The target was a STAS/SEC14 domain-containing protein from Chondromyces. The site lay where its N-terminal strands and the loop between them meet a helix near the C-terminus, a surface that mixes charged side chains with exposed aliphatic ones.

Target sequence: MFLIKVDRIRALVLCTLWGRIELDEMRRFDTEFGDALTCLQGRNIRINADFRGLKPVAPQIAEILRRRQEHALDCGATKIAEVADSEVLSLQLTRIARESGADRITRRFPTDLAARVWLLDDQA

Starting nanobody (VHH): QVQLQESGGGLVQAGGSLRLSCAASGSISSLDGMGWYRQAPGKQREFVAISLGGYTNYAGSVKGRFTISRDNAKNTVYLQMNSLEPEDTAVYYCNVDQWIDNYWGQGTQVTVSA

Predicted complex (target, then binder):
């Protein structure tokens, strides 16, 4: 399952993925997330991805995440916060972020508050 | 459901000061974000300051000149703006950030004359 919310005023993309996500649902996520990035292209894009309750993903789904992380970088994303509660999924996400190059702007948090504080911190 | 009431804007000469207030009604937690954004004509709305979970942060352009403060008993956030410059001229918007849900005030005009 997934949910995407775009905050056009602050250039934030908030997405939540949970459960056992299948390829057909992930293709719908892929389209919607890609549209959100394109809509915000050139802005200081910050992304919150809440993965709490998401089961480990199949390689085809991991490839969609990798590609969209590359797309986010190309559109000008500066911060990606990942909220995760699974060690196995966290290892997958770390590998995906390294493969996309998004690891340099990605941080993982156990709670949504910690992620929100980091994402909204405009201080370098 | 959150409703916001801003006050304190106006016209001031460069080097002057203003204090903005924003009273929030409805269900607000001390863990919710309360902050200020601003928008000059023809520009995108930009971050100014936030108070979130006891944490505070400022845009680099206002750090040292502006101070955000919060009274949780009154659900009110304040922005003390000192050493104002003409480039601070904008409509200032109060924001309440309840994570997925996000509320904005109507805005208050701040004009800084040279």
């Amino acid at each position: 399952m997934f949910l995407i919310k775009v905050d056009r005023i602050r250039a934030l993309v908030l997405c939540t993925l949970w459960g056992r996500i299948e390829l057909d649902e992930m293709r719908r996520f892929d389209t919607e997330f890609g549209d959100a990035l394109t809509c915000l292209q050139g802005r200081n894009i910050r992304i919150n991805a809440d993965f709490r309750g998401l089961k480990p993903v199949a390689p085809q789904i991991a490839e969609i995440l990798r590609r969209r992380q590359e797309h986010a970088l190309d559109c000008g994303a500066t911060k990606i916060a990942e909220v995760a509660d699974s060690e196995v999924l966290s290892l997958q996400l770390t590998r995906i972020a390294r493969e996309s190059g998004a690891d340099r702007i990605t941080r993982r948090f156990p709670t949504d508050l910690a992620a929100r504080v980091w994402l909204l911190d405009d201080q370098a | 459901q959150v409703q916001l009431q801003e006050s304190g804007g106006g016209l001031v000469q460069a080097g002057g000061s203003l204090r903005l207030s924003c009273a929030a009604s409805g269900s607000i937690s001390s863990l919710d974000g309360m902050g200020w954004y601003r928008q000059a004509p023809g520009k995108q709305r930009e971050f100014v300051a936030i108070s979130l979970g006891g944490y505070t942060n400022y845009a680099g352009s206002v750090k040292g000149r502006f101070t955000i403060s919060r009274d949780n008993a009154k659900n009110t956030v304040y922005l003390q703006m000192n050493s104002l410059e003409p480039e601070d001229t904008a409509v200032y918007y109060c924001n309440v950030d309840q994570w997925i849900d996000n509320y904005w005030g109507q805005g208050t005009q701040v004009t800084v004359s040279a």

Nothing here was measured experimentally; the structures and the effects on binding are all computational predictions. Residues are numbered sequentially along each chain, without an antibody numbering scheme.

In the starting model, the nanobody's CDR3 made polar contacts with target Lys5, Asp7 and Arg10 and reached Arg116 on the helix. CDR2 lay along that helix, against Leu113, Arg116 and Val117, and met Asp121 just beyond it. The framework contacted target Ile9, Arg10, Arg43 and Asp122. Each mutant was made from the current lead, initially this starting design.

The first mutation was Gly33 to Val in CDR1, where the glycine only grazed target Arg116. It was predicted to destabilize the complex severely. The mutant could not be placed reliably on the target, so its contacts offered no explanation, though a branched side chain may have been hard to accommodate in this starting interface.

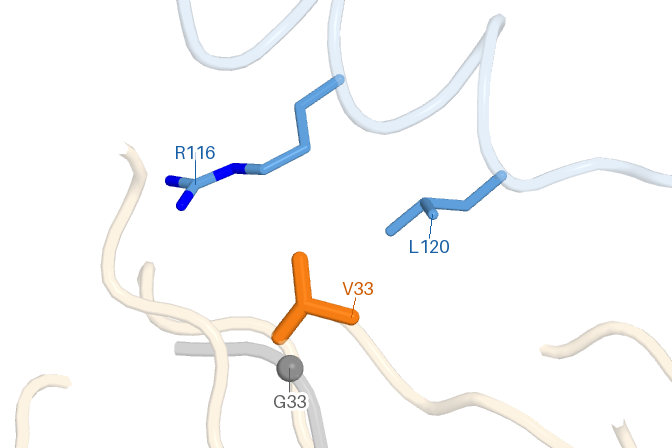
Gly33 to Val beside target Arg116 and Leu120, with the old residue in gray, the new one in orange and target residues in blue. Dashes in these pictures mark polar contacts in a single prediction; the text goes by what most predictions agree on, which may be fewer bonds.

Next door in CDR1, Asp32 to Gly removed a side chain that also had only a marginal contact with target Arg116. This was predicted to be harmful, and the starting design remained the lead. No dependable binding mode emerged; added loop flexibility or the loss of a negative charge near the arginine could have been responsible.

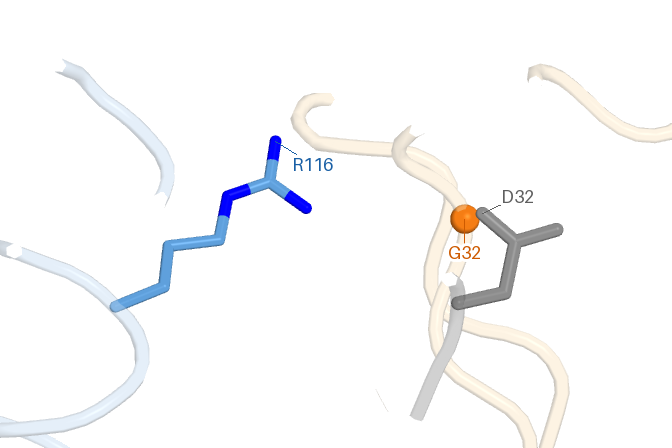
Asp32 to Gly, shown with target Arg116.

In CDR2, Asn57 to Leu replaced an amide that hydrogen-bonded to target Asp121 and rested against it. The mutation was predicted to stabilize the complex greatly, and this mutant became the current lead. The leucine lay against target Val117, Leu120 and Asp121, suggesting that covering the hydrophobic end of the helix was worth more than an exposed hydrogen bond. The framework adjusted too: Tyr37 gained a hydrogen bond to target Arg10, and the Gly60 backbone gained one to target Asp122, which Phe47 no longer touched.

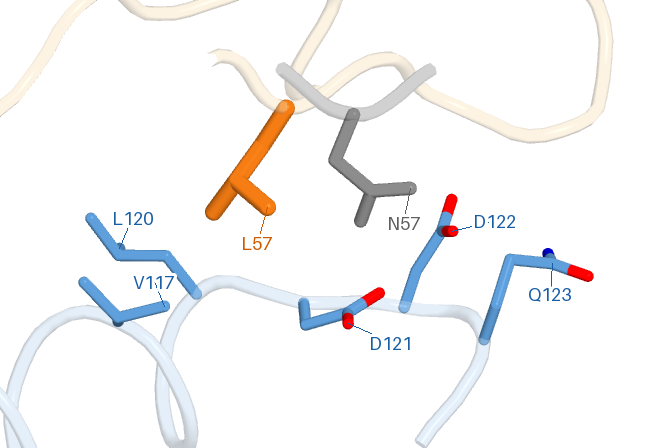
Asn57 to Leu among target Val117, Leu120, Asp121, Asp122 and Gln123.

Leu52 to Asp changed a CDR2 residue that sat against target Leu113 and Arg116. The predicted effect was very harmful, leaving no well-defined complex. An acid might seem a natural partner for the arginine, but it probably made a poor cover for the neighbouring target leucine and would have been costly to strip of water.

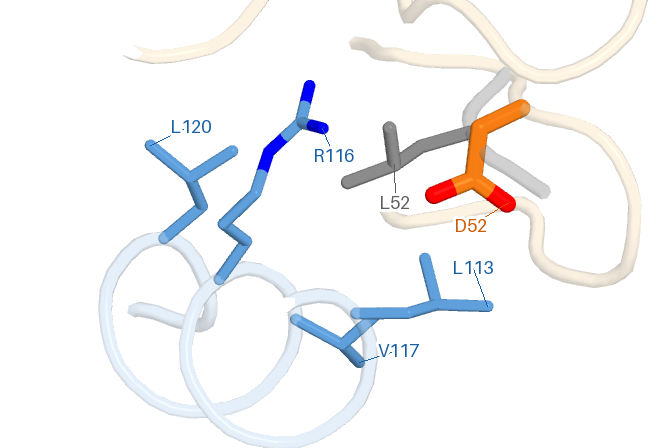
Leu52 to Asp, overlaid on the earlier design's pose, with target Leu113, Arg116, Val117 and Leu120.

In CDR3, Trp99 to Ile exchanged a large ring that, in the current lead, spanned target Leu14, Asn48, Asp112 and Arg116. It was predicted to be helpful and was carried forward. The isoleucine kept the contacts with Asp112 and Arg116 and added a backbone hydrogen bond to the latter. Meanwhile, binder Asp97 lost its backbone hydrogen bond to that arginine, and binder Asn102 lost a bond to target Arg10. The smaller residue may have let the loop settle more comfortably against the helix.

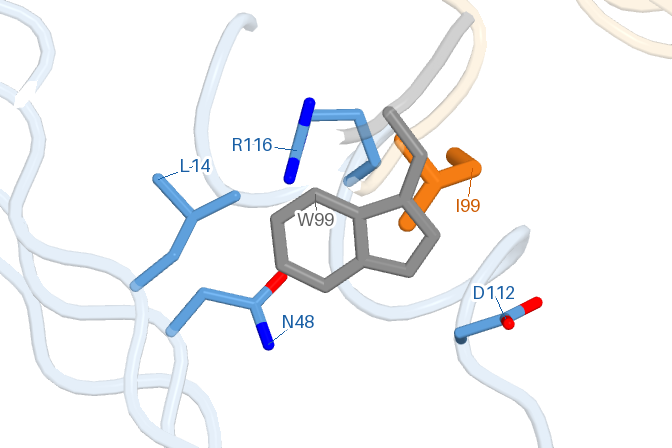
Trp99 to Ile with target Leu14, Asn48, Asp112 and Arg116.

Asn102 to Gln lengthened a CDR3 side chain that hydrogen-bonded to target Asp7. A large destabilization was predicted. The glutamine bonded to target Arg10 instead, and although binder Asp97 regained its backbone bond to Arg116, binder Gln44 lost its hydrogen bond to target Arg43. Binder Ile50 and Ile99 also came away from target Leu120 and Asp112, respectively. The extra methylene apparently put the amide out of register with Asp7.

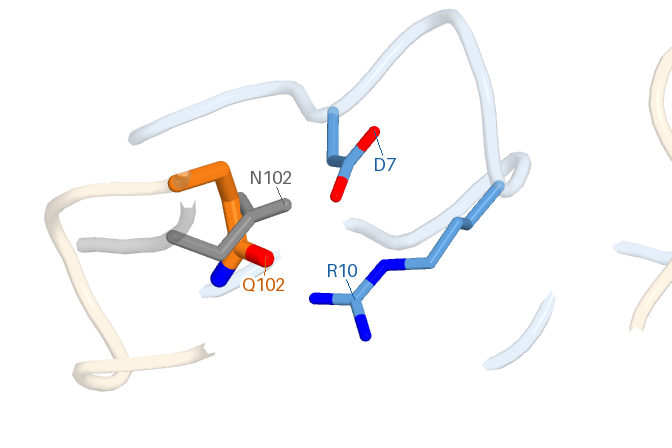
Asn102 to Gln near target Asp7 and Arg10.

Ile100 to Ser put a small polar residue where CDR3 leaned on target Lys5. This was predicted to destabilize the complex. The serine made a backbone hydrogen bond to the lysine, but the packing was gone, as was the contact between binder Ile50 and target Leu120. The hydrocarbon stem of a lysine is a useful nonpolar surface, and isoleucine probably covered it better.

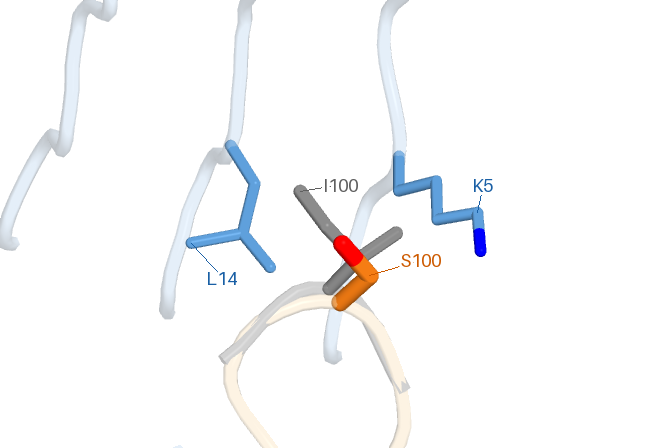
Ile100 to Ser with target Lys5 and Leu14.

Asp97 to Thr altered the CDR3 residue that formed salt bridges with target Arg10 and Arg116. The mutation was predicted to be highly harmful, and the nanobody had no reliable placement. A neutral hydroxyl presumably could not replace a carboxylate between these positive charges.

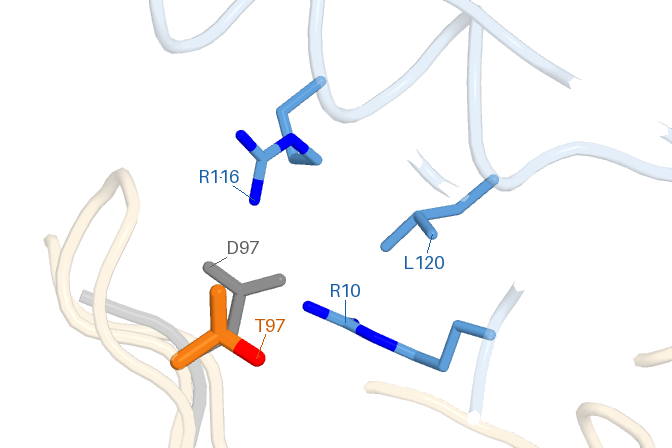
Asp97 to Thr, superposed on the earlier design's pose, with target Arg10, Arg116 and Leu120.

Back in CDR2, Leu52 to Arg replaced a side chain now touching target Leu113, Arg116 and Val117. It was predicted to destabilize the complex strongly. The nanobody adopted a different pose, with the new arginine against target Trp18. A long cation was probably unwelcome on a hydrophobic patch already bordered by an arginine.

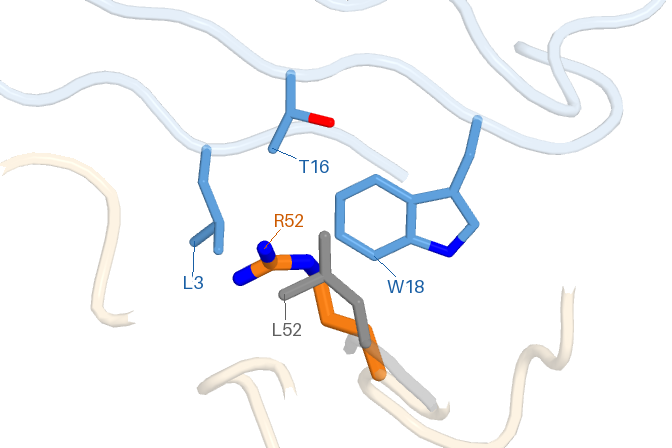
Leu52 to Arg, with the old binder laid onto the new pose, near target Leu3, Thr16 and Trp18.

Gly53 to Ile added bulk at a CDR2 position that just brushed target Leu113. This was predicted to be harmless but of no real benefit, and the lead kept its glycine. The isoleucine still hardly reached Leu113, while binder Leu52 lost contact with target Arg116 and Val117. The added side chain seemed to find little to bury.

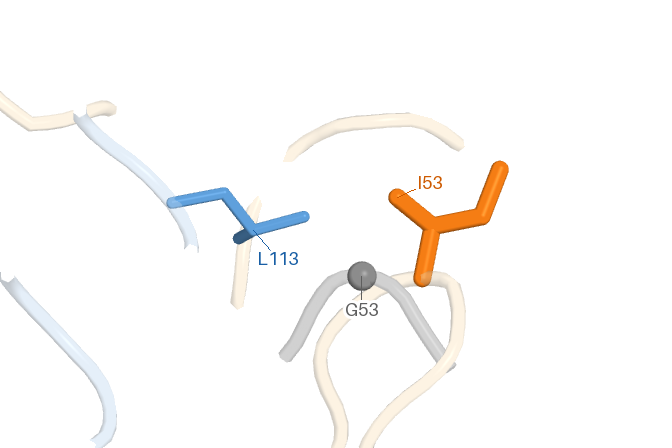
Gly53 to Ile beside target Leu113.

Ile99 to Val trimmed the CDR3 residue that lay against target Asp112 and Arg116 and made a backbone hydrogen bond to the arginine. The predicted harm was large. Valine still touched Arg116 but lost that bond and the Asp112 contact, while binder Asn102 gained a bond to target Arg10. It may have been too short to seat the loop on the helix.

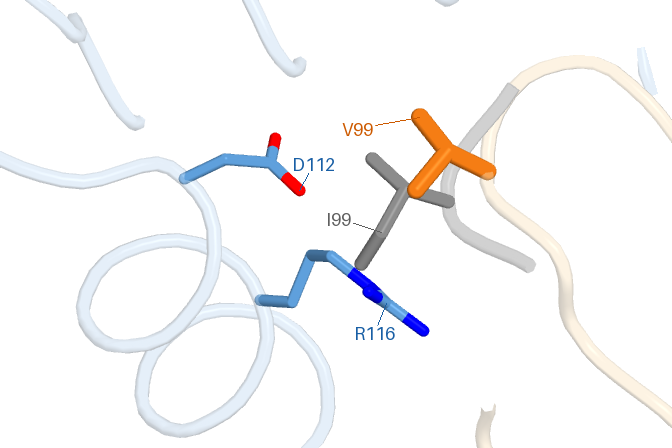
Ile99 to Val with target Asp112 and Arg116.

Leu52 to Lys placed a flexible amine at the CDR2 contact with target Leu113, Arg116 and Val117. The complex was predicted to be much less stable, with no convincing arrangement of the partners. Since Asp, Arg and Lys had all fared badly here, the simplest reading was that this patch disfavored charge of either sign.

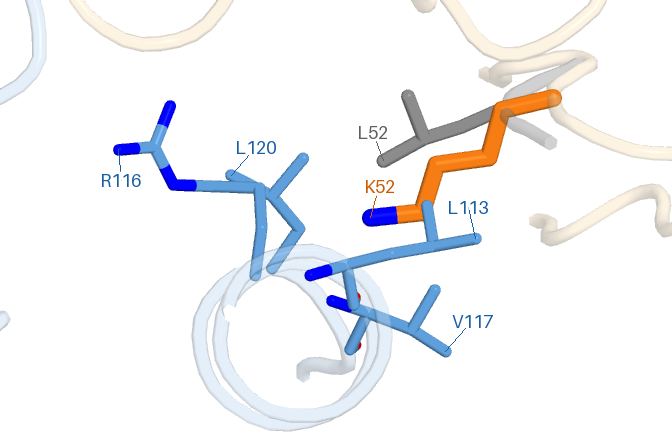
Leu52 to Lys, overlaid on the earlier design's pose, with target Leu113, Arg116, Val117 and Leu120.

Asn102 to Asp kept the shape of the CDR3 partner of target Asp7 while turning its amide into an acid. It was predicted to be very harmful. The aspartate formed a salt bridge with target Arg10, and binder Asn95 gained a hydrogen bond to that arginine, but the new charge sat close to Asp7. Repulsion probably compounded the loss of the hydrogen bond; as with glutamine, engaging Arg10 did not compensate.

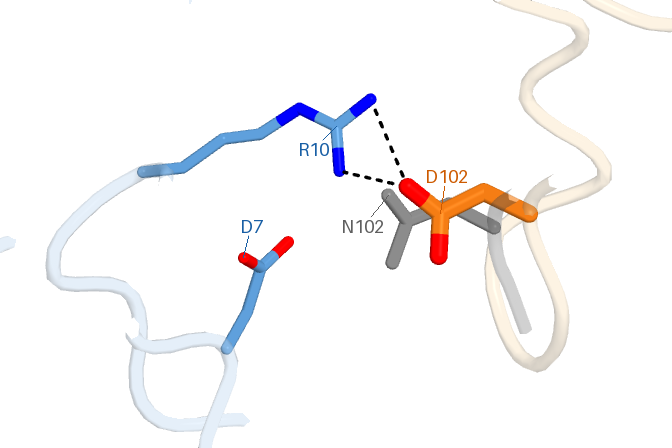
Asn102 to Asp near target Asp7 and Arg10.

Asp97 to Gln offered a longer, neutral amide in place of the CDR3 carboxylate bridging target Arg10 and Arg116. Severe destabilization was predicted, and the binding mode became uncertain. Together with the threonine mutant, this suggested that the capacity to hydrogen-bond was insufficient without the charge.

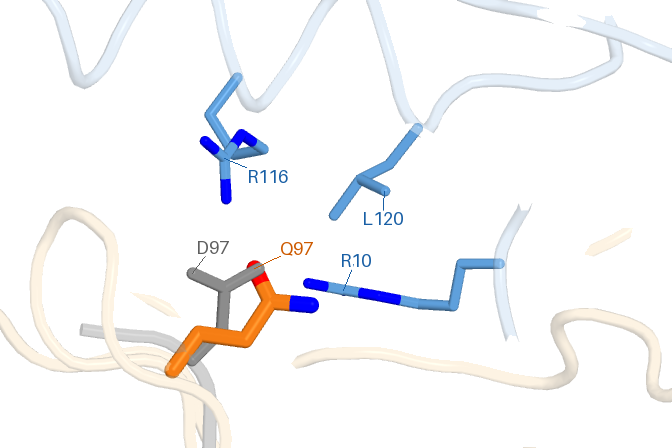
Asp97 to Gln, superposed on the earlier design's pose, with target Arg10, Arg116 and Leu120.

Asp97 to Trp put an aromatic ring at the same position between the target arginines. This was predicted to do substantial harm. The tryptophan contacted target Arg10, Leu12, Arg116 and Leu120 and made a backbone hydrogen bond to Arg116, and binder Leu31, Tyr37 and Asn95 picked up contacts as well. However, the salt bridges were gone, binder Gln44 lost its bond to target Arg43, and binder Ile99 lost its Asp112 contact and its backbone bond. Broader packing apparently could not make up for the missing charge pairing.

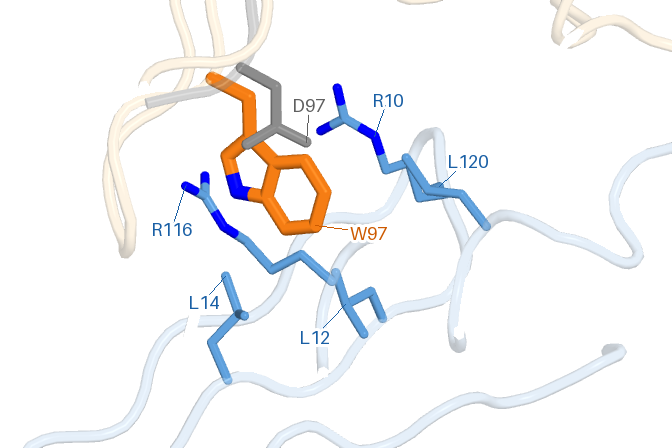
Asp97 to Trp among target Arg10, Leu12, Leu14, Arg116 and Leu120.

At the base of CDR3, Asn95 to Tyr enlarged a residue at the edge of contact with target Arg10. It was predicted to destabilize the complex markedly. The tyrosine engaged Arg10 no better, and although binder Leu31 gained a backbone bond to target Arg116, binder Ile99 lost its own. Binder Tyr37 also lost its bond to Arg10, and Ile50 its contact with target Leu120. The ring may have displaced its neighbours without contributing anything itself.

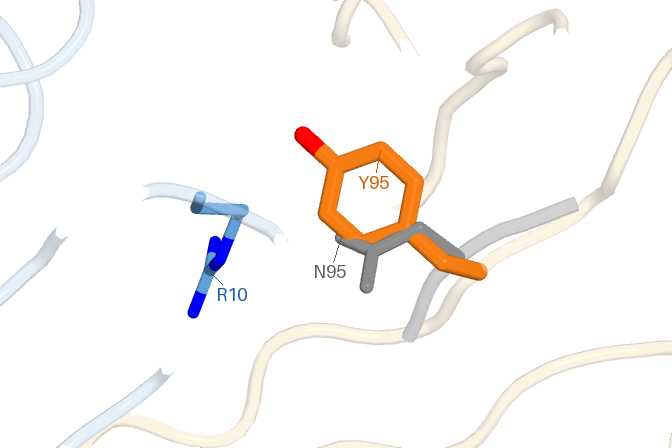
Asn95 to Tyr beside target Arg10.

Gly33 to Ile changed a CDR1 position that had no consistent target contact in the current lead. The mutation was predicted to stabilize the complex, and it joined Leu57 and Ile99 in the lead. The isoleucine lay on target Leu113 and Arg116, and binder Ile99 now reached Leu113 too, while binder Leu52 let go of Arg116 and Val117, and Leu57 of Val117. A hydrophobic cluster around target Leu113 was the likely gain. Hydrophobicity alone could not explain the contrast with valine, which had been tried before positions 57 and 99 changed; either isoleucine's reach or the altered surroundings might have mattered.

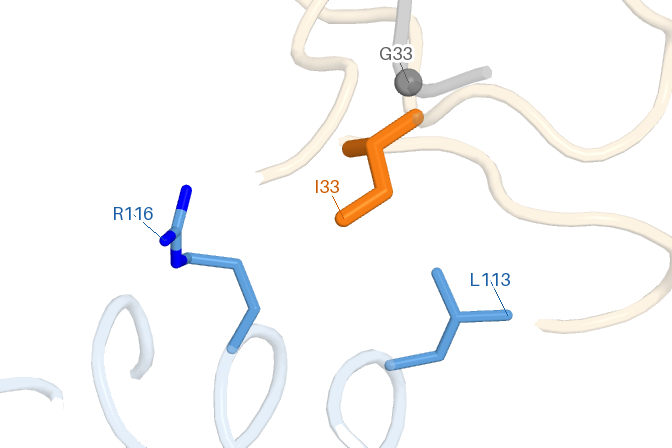
Gly33 to Ile with target Leu113 and Arg116.

Ile33 to Gln then made this contact with target Leu113 and Arg116 polar. The change was predicted to be strongly harmful, and no trustworthy pose remained. An amide probably could not supply the nonpolar packing that isoleucine had provided.

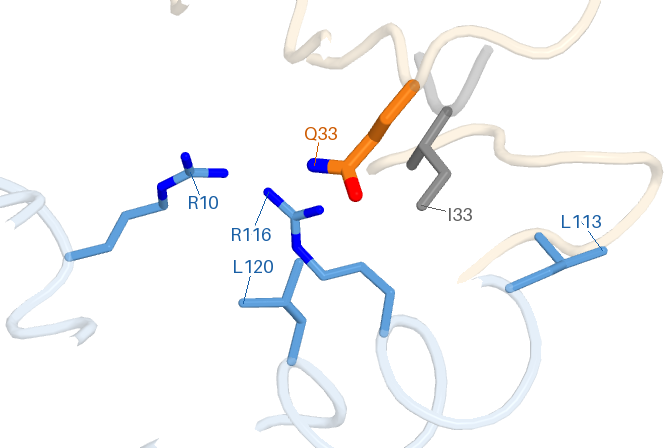
Ile33 to Gln with target Arg10, Leu113, Arg116 and Leu120.

Ile99 to Gln replaced the CDR3 residue that now touched target Asp112, Leu113 and Arg116, with a backbone bond to the arginine. It was predicted to be harmful, so isoleucine stayed. Glutamine retained that bond and the Asp112 and Leu113 contacts, but neither it nor binder Asp97 packed against Arg116 any longer. It seemed to have enough reach while fitting the arginine's stem less well.

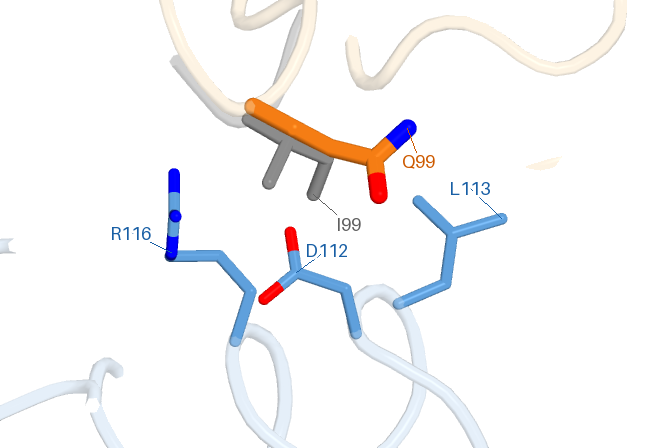
Ile99 to Gln with target Asp112, Leu113 and Arg116.

The best design overall combined Gly33 to Ile, Asn57 to Leu and Trp99 to Ile. It was predicted to form a far more stable complex than the starting nanobody, with a confidently modelled interface.

Final sequence: QVQLQESGGGLVQAGGSLRLSCAASGSISSLDIMGWYRQAPGKQREFVAISLGGYTLYAGSVKGRFTISRDNAKNTVYLQMNSLEPEDTAVYYCNVDQIIDNYWGQGTQVTVSA

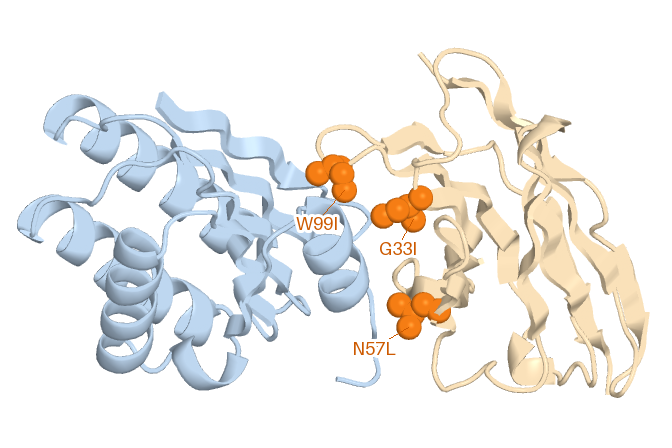
The whole final complex, with the target in pale blue, the binder in pale orange and the side chains that differ from the start as orange spheres.

The predictions favored a binder that paired precise polar contacts in CDR3 with aliphatic cover for the target helix. On the polar side, that meant Asp97 between target Arg10 and Arg116, and the short amide of Asn102 facing target Asp7. On the nonpolar side, it meant Ile33, Leu52 and Ile99 gathered around target Leu113, Leu57 at the helix end by Asp121, and Ile100 along target Lys5. The final model also included a salt bridge from binder Asp101 to Lys5, binder Ile50 against Leu120, and framework contacts through Tyr37, Gln44, Arg45, Gly60 and Trp104, although no mutant tested these.

In the binder, the predictions argued against neutralizing position 97, charging position 52, lengthening or acidifying Asn102, putting a bulky ring at 95, removing the Asp32 side chain, and making positions 33, 99 or 100 polar. Among nonpolar residues, they favored a close fit over sheer size, with isoleucine preferred to both tryptophan and valine at position 99.